# A nanobody against a YdhG-like domain, swap by swap

Our target is a YdhG-like domain-containing protein: MRSAPSSPRTSEGEIIKDIDEYVTRHLTEPQSSIVGAVRALMAAHAPGAHEVISRGSPAWEGKKMIAIISRSKTHITLAFARGAEFKDPHGLLDGVGKTTRHVKLKTVSDVEDARLVDYVRQAVALDAQ

Our starting nanobody, numbered sequentially along its chain: QVQLQESGGGLVQAGGSLRLSCAASGSISGFNVMGWYRQAPGKEREFVATIFSSGRTDYADSVKGRFTISRDNAKNTVYLQMNSLKPEDTAVYYCAVFVGYRYSGGLLKLYWGQGTQVTVSS

Folding the sequences together gives this model.
Amino acid sequence: MRSAPSSPRTSEGEIIKDIDEYVTRHLTEPQSSIVGAVRALMAAHAPGAHEVISRGSPAWEGKKMIAIISRSKTHITLAFARGAEFKDPHGLLDGVGKTTRHVKLKTVSDVEDARLVDYVRQAVALDAQ
Amino acid sequence: QVQLQESGGGLVQAGGSLRLSCAASGSISGFNVMGWYRQAPGKEREFVATIFSSGRTDYADSVKGRFTISRDNAKNTVYLQMNSLKPEDTAVYYCAVFVGYRYSGGLLKLYWGQGTQVTVSS
């Protein structure tokens, strides 16, 4: 016997629909506040990108993936899909992958770093090419 | 609920100045970014200037040195002082506020004004 829920489910596992749900299910403070700040930053400086969940993680997508978040207990990692192409005179970007670079965000004030705004703007410019 | 009301737009000669204001009704707390965006006919909306709740500012390259964004937190108002205006600055200017609420699970609220016309004649 099967009950008929009001919202259909297409798989047996949990499906995270959006960033609000991801934060609610997976994060506590300070992670939750950091993600909120990143969302505001992306809305302000990447207005043509939209929020998605990609492989279970919050991400921003223009024509292609621009950025994606991963979590740990103490910080949020914001990874830029084409970060290896960024101009980074101050060396804040980390990572050794072929295309991806990231920053570690431990506090909300880390999101206000001018270098992060610059990286977001570079990500948007590269996606527009 | 936050509502945004822009003012200060109008017609001005090239080289002139205008000051845009955007008053927000309601409460804004936590991490936020206030900003000005513009859209010229036939073009996409573009970033002009933003100011973080901490006071840090960022500008589009095309307006650096000519435009200044500021905010008055007591009045919940953001300003854009536009000097040395050029015909290329002609656009509808939109105020926006982006709020990442602390303690409410990382929720994001986006608020946009209705826009104010700025026309710079040559």

Every structure and every effect on binding here is computed rather than measured.

## The CDR loops and the target's alanines

We begin with Arg56Gln in CDR2 and Phe98Trp in CDR3, which together shift predicted binding very unfavorably. In the parent sequence, our best design at any given moment, Arg56 hydrogen-bonds to the backbone of target Glu112, and Phe98 rests on target Ala40, Ala43 and Ala44. The mutant cannot be placed reliably, so we can't apportion blame, and we keep neither swap.

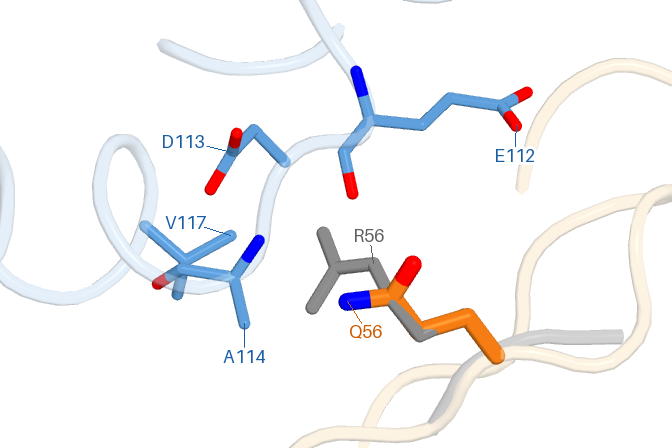
Arg56Gln is laid onto the parent's pose near target Glu112 and Ala114, with the old side chain gray, the new one orange and target residues blue. Only one of the repeated predictions is pictured each time, with dashes for its possible hydrogen bonds; the text counts only contacts that most of the models share.

Taken on its own, Val33Ile in CDR1 appears to favor binding in the prediction. Valine touches target Ala44, while isoleucine also reaches Ala40, one helical turn away. The extra carbon probably fills space above these small, nonpolar side chains. Ile33 joins the parent sequence.

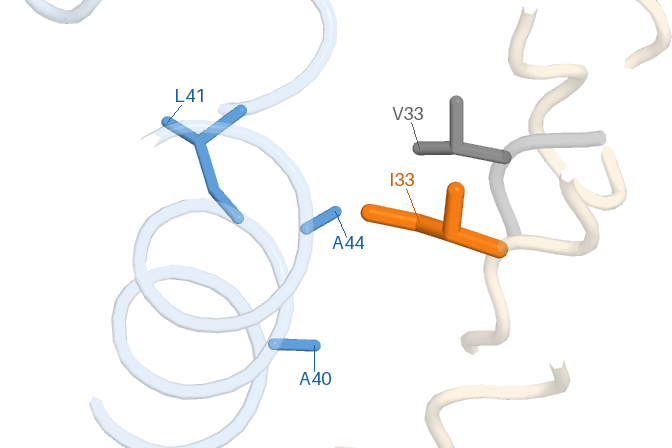
Val33Ile is shown with target Ala40, Leu41 and Ala44.

Binding-wise, the Gly106Tyr mutant in CDR3 is predicted to be improved. Glycine's backbone hydrogen bond to target Arg39 goes, and tyrosine only grazes target Asp20. Meanwhile target Arg121 picks up contact with binder Phe47 but loses its bonds to binder Tyr59 and Asp61. These contacts don't explain the gain, but we carry Tyr106 forward.

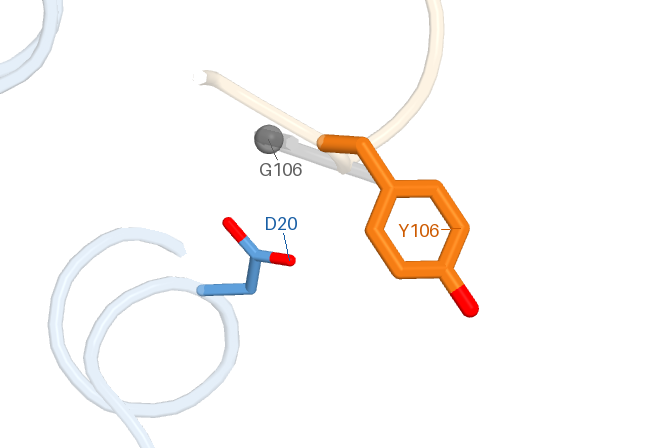
Gly106Tyr is shown beside target Asp20.

Pairing Asn32Tyr in CDR1 with Gly100Ile in CDR3 is modelled as affinity-lowering. Position 32 makes no lasting contact either way. Ile100 settles against target Gly36 and Ala40, which glycine only skimmed, and binder Tyr106 gains a hydrogen bond to target Ser33. So added contact need not mean a better design, and we drop both swaps.

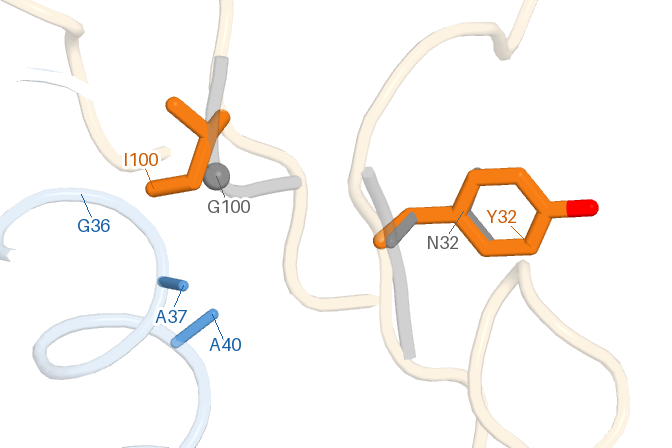
Gly100Ile and Asn32Tyr appear with target Gly36, Ala37 and Ala40, the old binder laid onto the new pose.

## CDR2 and CDR3, around target His45 and Glu112

Next comes Thr50Tyr in CDR2, and predicted affinity worsens sharply. Threonine sits against target His45 and hydrogen-bonds to it, whereas the mutant has no dependable pose. Tyrosine keeps a hydroxyl, but presumably holds it too far out on too bulky a ring.

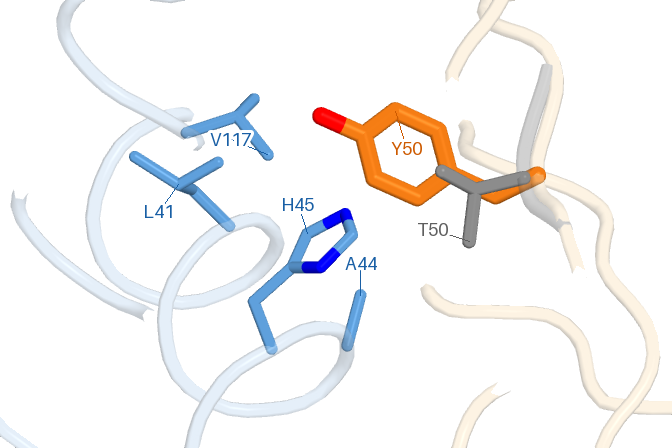
Thr50Tyr is laid onto the parent's pose near target Leu41, Ala44, His45 and Val117.

Phe98Trp and Gly100Thr, placed in the parent sequence's CDR3, shift computed binding far in the unfavorable direction. Tryptophan keeps phenylalanine's alanine partners and adds a hydrogen bond to the backbone of target Ala43, while Thr100 meets target Gly36. Nothing in those contacts accounts for the loss.

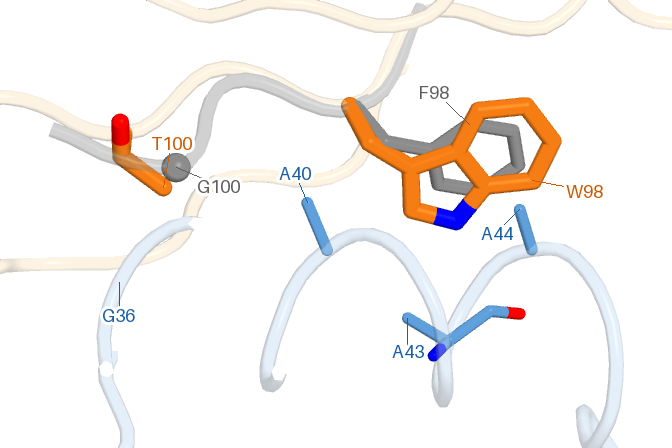
Phe98Trp and Gly100Thr appear with target Gly36, Ala40, Ala43 and Ala44, the old binder laid onto the new pose.

By itself, Thr50Ile is predicted to disfavor binding strongly, and the mutant's placement is uncertain. Isoleucine branches like threonine but has no hydroxyl to offer target His45. Together with the tyrosine result, this suggests that position 50 needs both small size and a hydrogen-bonding group.

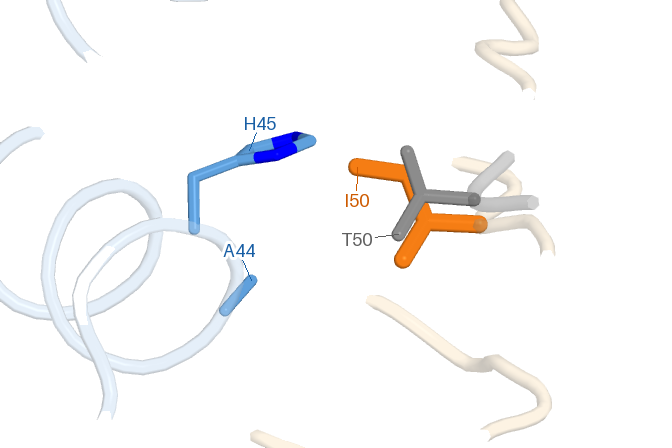
Thr50Ile is shown with target Ala44 and His45.

As for the Arg56Tyr mutant, its modelled binding is impaired. The backbone hydrogen bond moves from target Glu112 to Ala114, and the ring lies on target Asp113 and Ala114. Binder Asp58 and Tyr59 gain bonds to target Arg121, apparently without making up for arginine's hold on the acidic Glu112.

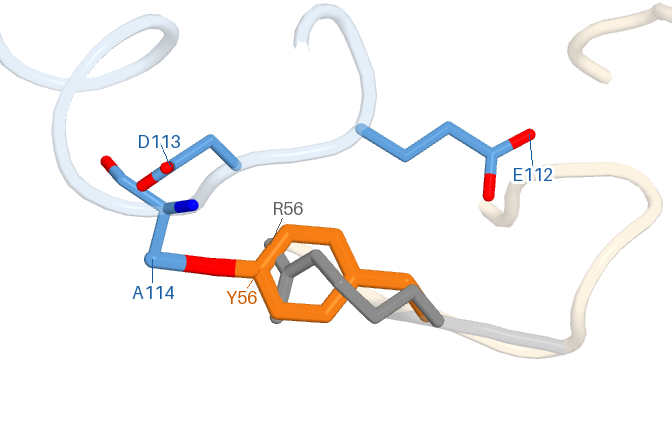
Arg56Tyr is shown with target Glu112, Asp113 and Ala114.

The CDR3 mutant combining Phe98Met and Leu108Glu is computed to be affinity-lowering. Methionine still covers the same target alanines, but glutamate gives up leucine's contact with target Arg39 and Ala40. You might expect a salt bridge to that arginine, yet no steady one forms. Either swap could be responsible.

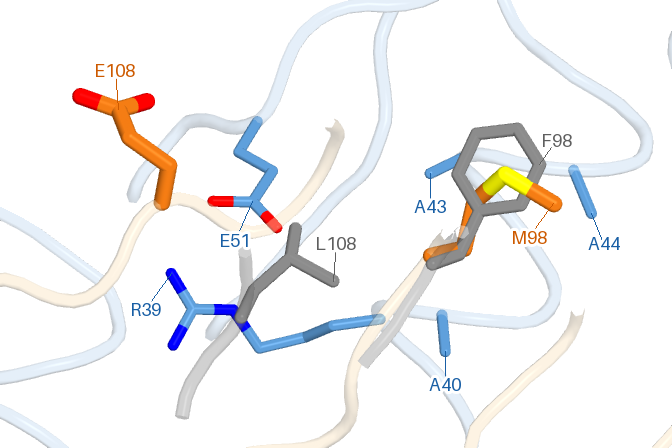
Phe98Met and Leu108Glu appear with target Arg39, Ala40, Ala43, Ala44 and Glu51.

Now take Phe52Ala in CDR2 with Tyr106His in CDR3: predicted affinity is much worse. Phe52 lies against target Glu112 and Val117, whereas alanine hardly reaches Glu112. His106 loses tyrosine's faint touch on target Asp20. The missing ring at 52 is a plausible cause, though this pair doesn't isolate it.

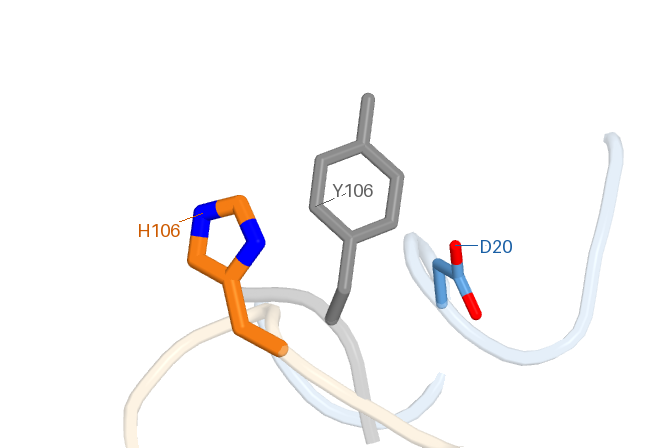
Tyr106His is shown beside target Asp20.

Phe98Tyr, put into the parent sequence, moves expected binding sharply downward. The ring still meets target Ala40, Ala43 and Ala44, but the nanobody shifts, and its Arg56 loses contact with target Ala114. We can infer that this nonpolar site accommodates even one added hydroxyl poorly.

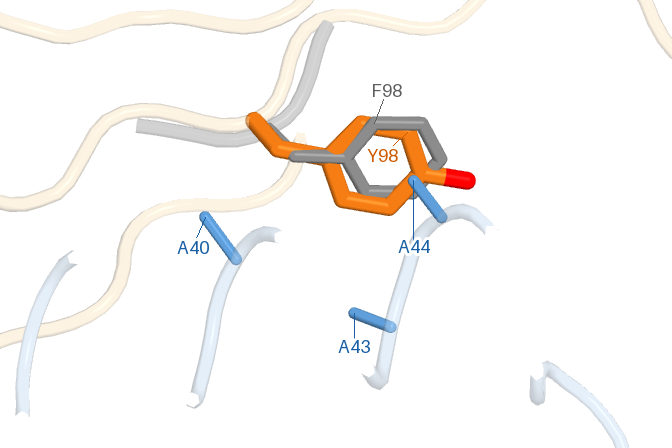
Phe98Tyr is shown with target Ala40, Ala43 and Ala44.

On its own, Leu108Gln appears to disfavor predicted binding. Like glutamate before it, glutamine fails to keep leucine's contact with target Arg39 and Ala40. Since a neutral side chain also lets go, the likely requirement is a hydrophobic surface.

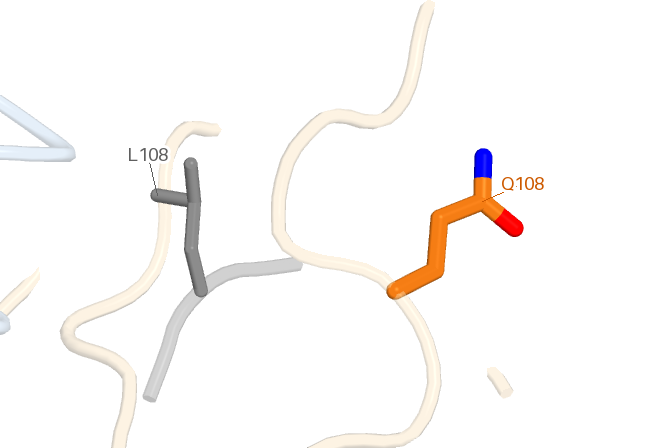
Leu108Gln is shown with the old binder laid onto the new pose and no target residue near enough to draw.

In binding terms, the Ser54His mutant in CDR2 is predicted to be impaired. Serine hydrogen-bonds to target Glu112, while histidine merely leans on it. A small hydroxyl seems the better partner for that carboxylate, so the parent sequence still carries just Val33Ile and Gly106Tyr.

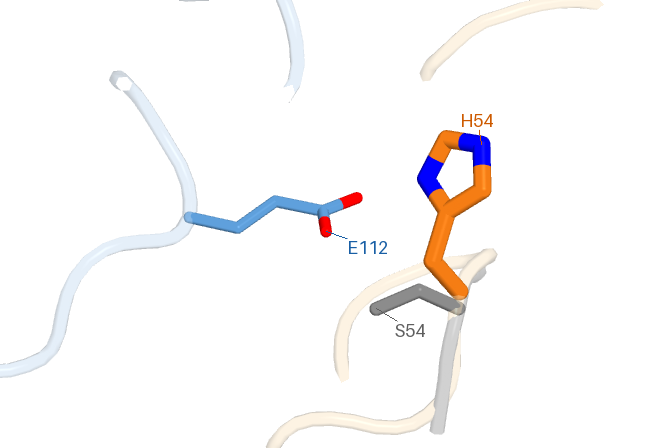
Ser54His is shown beside target Glu112.

## CDR1 between the target's helices

The Phe31Leu mutant is modelled as strongly affinity-lowering. Phenylalanine spans target Ala37 and Ala40 on one helix and Val108 and Glu112 on another. Leucine keeps all but Ala40, which suggests that being hydrophobic isn't enough without the ring's breadth.

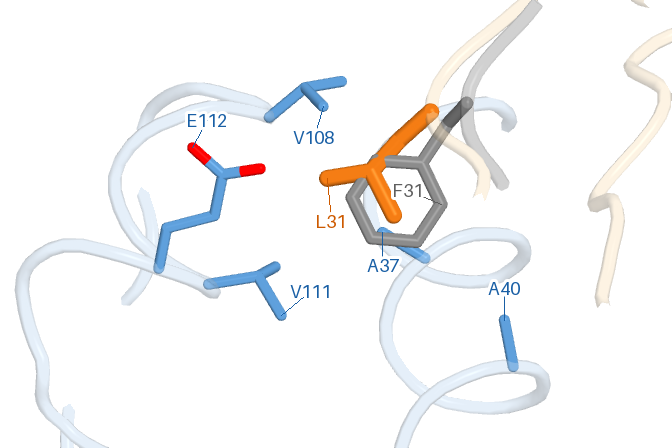
Phe31Leu appears among target Ala37, Ala40, Val108, Val111 and Glu112.

Then we have Phe31Ile with Tyr59Phe in CDR2, and computed affinity falls steeply. Isoleucine picks up target Ser33 but loses Ala40 and Glu112. Phe59 gains a hydrogen bond to target Arg121 through its own backbone. The result fits a need for the ring at 31, although we can't separate the swaps.

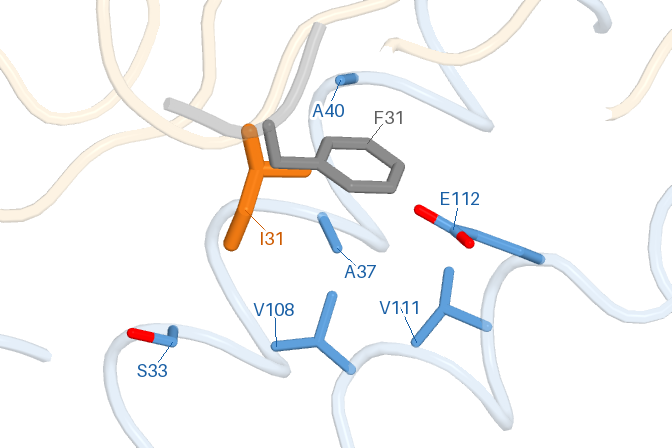
Phe31Ile appears among target Ser33, Ala37, Ala40, Val108 and Glu112.

## Charged edges and the nonpolar center

Leu107Arg and Lys109Tyr, placed in the parent sequence's CDR3, shift predicted binding favorably. Leucine only brushed target Asp20 and Arg39, whereas arginine lies against Asp20 and forms a salt bridge with it. Position 109 has no persistent contact before or after. The charge pair is an appealing explanation, but neither swap is tested alone, and both go forward.

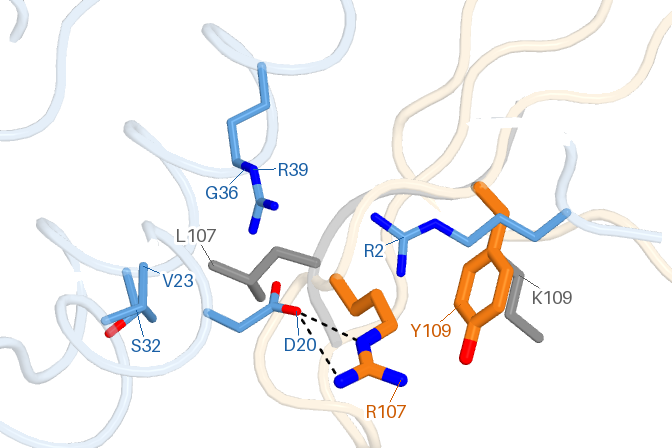
Leu107Arg and Lys109Tyr appear with target residues including Asp20, Val23 and Arg39.

Taken together, Asp58Glu in CDR2 and Tyr111Arg in CDR3 are predicted to disfavor binding heavily. Asp58 rests on target Val117, while Tyr111 has no regular partner on the target. With no trustworthy pose for the mutant, the cause stays open, and we keep neither.

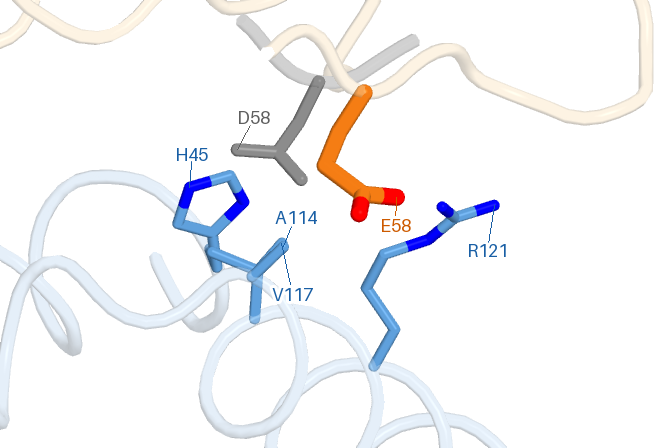
Asp58Glu is shown with target His45, Ala114, Val117 and Arg121.

Binding-wise, the Ile33Asp mutant in CDR1 is severely impaired in the prediction. In the parent sequence, isoleucine now nestles against target Ala40, Leu41 and Ala44, and with aspartate no reliable complex emerges. Burying a charge on that nonpolar patch is probably too costly, so Ile33 stays.

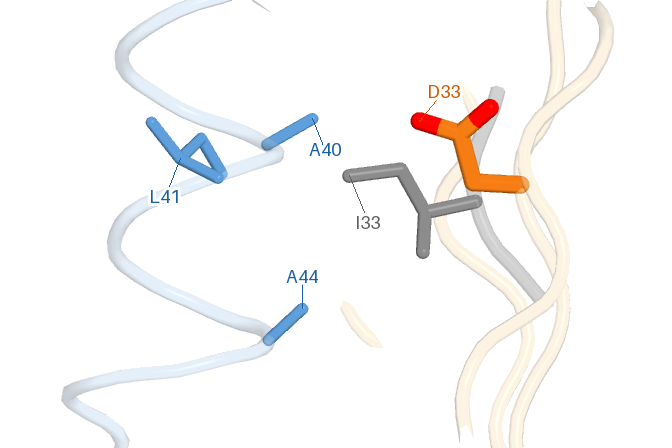
Ile33Asp is laid onto the parent's pose near target Ala40, Leu41 and Ala44.

## The whole interface

Our best design carries Val33Ile, Gly106Tyr, Leu107Arg and Lys109Tyr, and is predicted to bind far better than the start, with a confidently modelled interface.

Here is its sequence: QVQLQESGGGLVQAGGSLRLSCAASGSISGFNIMGWYRQAPGKEREFVATIFSSGRTDYADSVKGRFTISRDNAKNTVYLQMNSLKPEDTAVYYCAVFVGYRYSGYRLYLYWGQGTQVTVSS

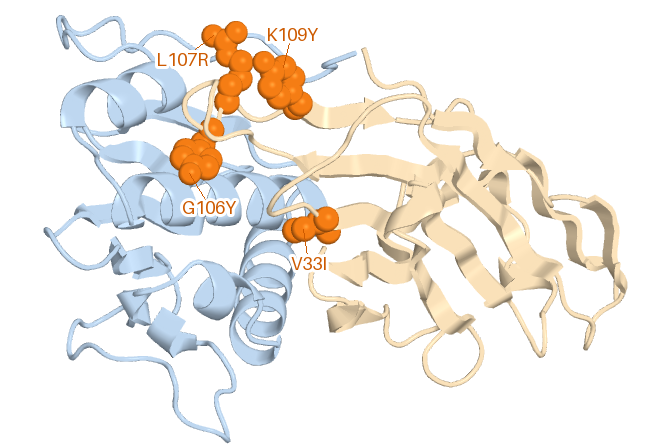
The final complex shows the target in pale blue and the binder in pale orange, with side chains that differ from the start as orange spheres.

So what does this target want? The predictions favor closely fitted hydrophobic side chains over its alanine-rich helix: phenylalanine at binder positions 31 and 98, isoleucine at 33 and leucine at 108. In CDR2, they favor small hydroxyls, Thr50 for target His45 and Ser54 for target Glu112, with binder Arg56 and Phe52 also holding that glutamate.

At the edge, the favored design pairs binder Arg107 with target Asp20 and binder Arg102 with target Glu29. In this complex, binder Tyr106 also hydrogen-bonds to Glu29 and lies along target Ser32, Ser33 and Gly36.

The predictions argue against a negative charge at binder position 33, polar side chains at 108, a smaller aliphatic residue at 31, an added hydroxyl at 98, tyrosine at 56, and extra bulk at 50 or 54.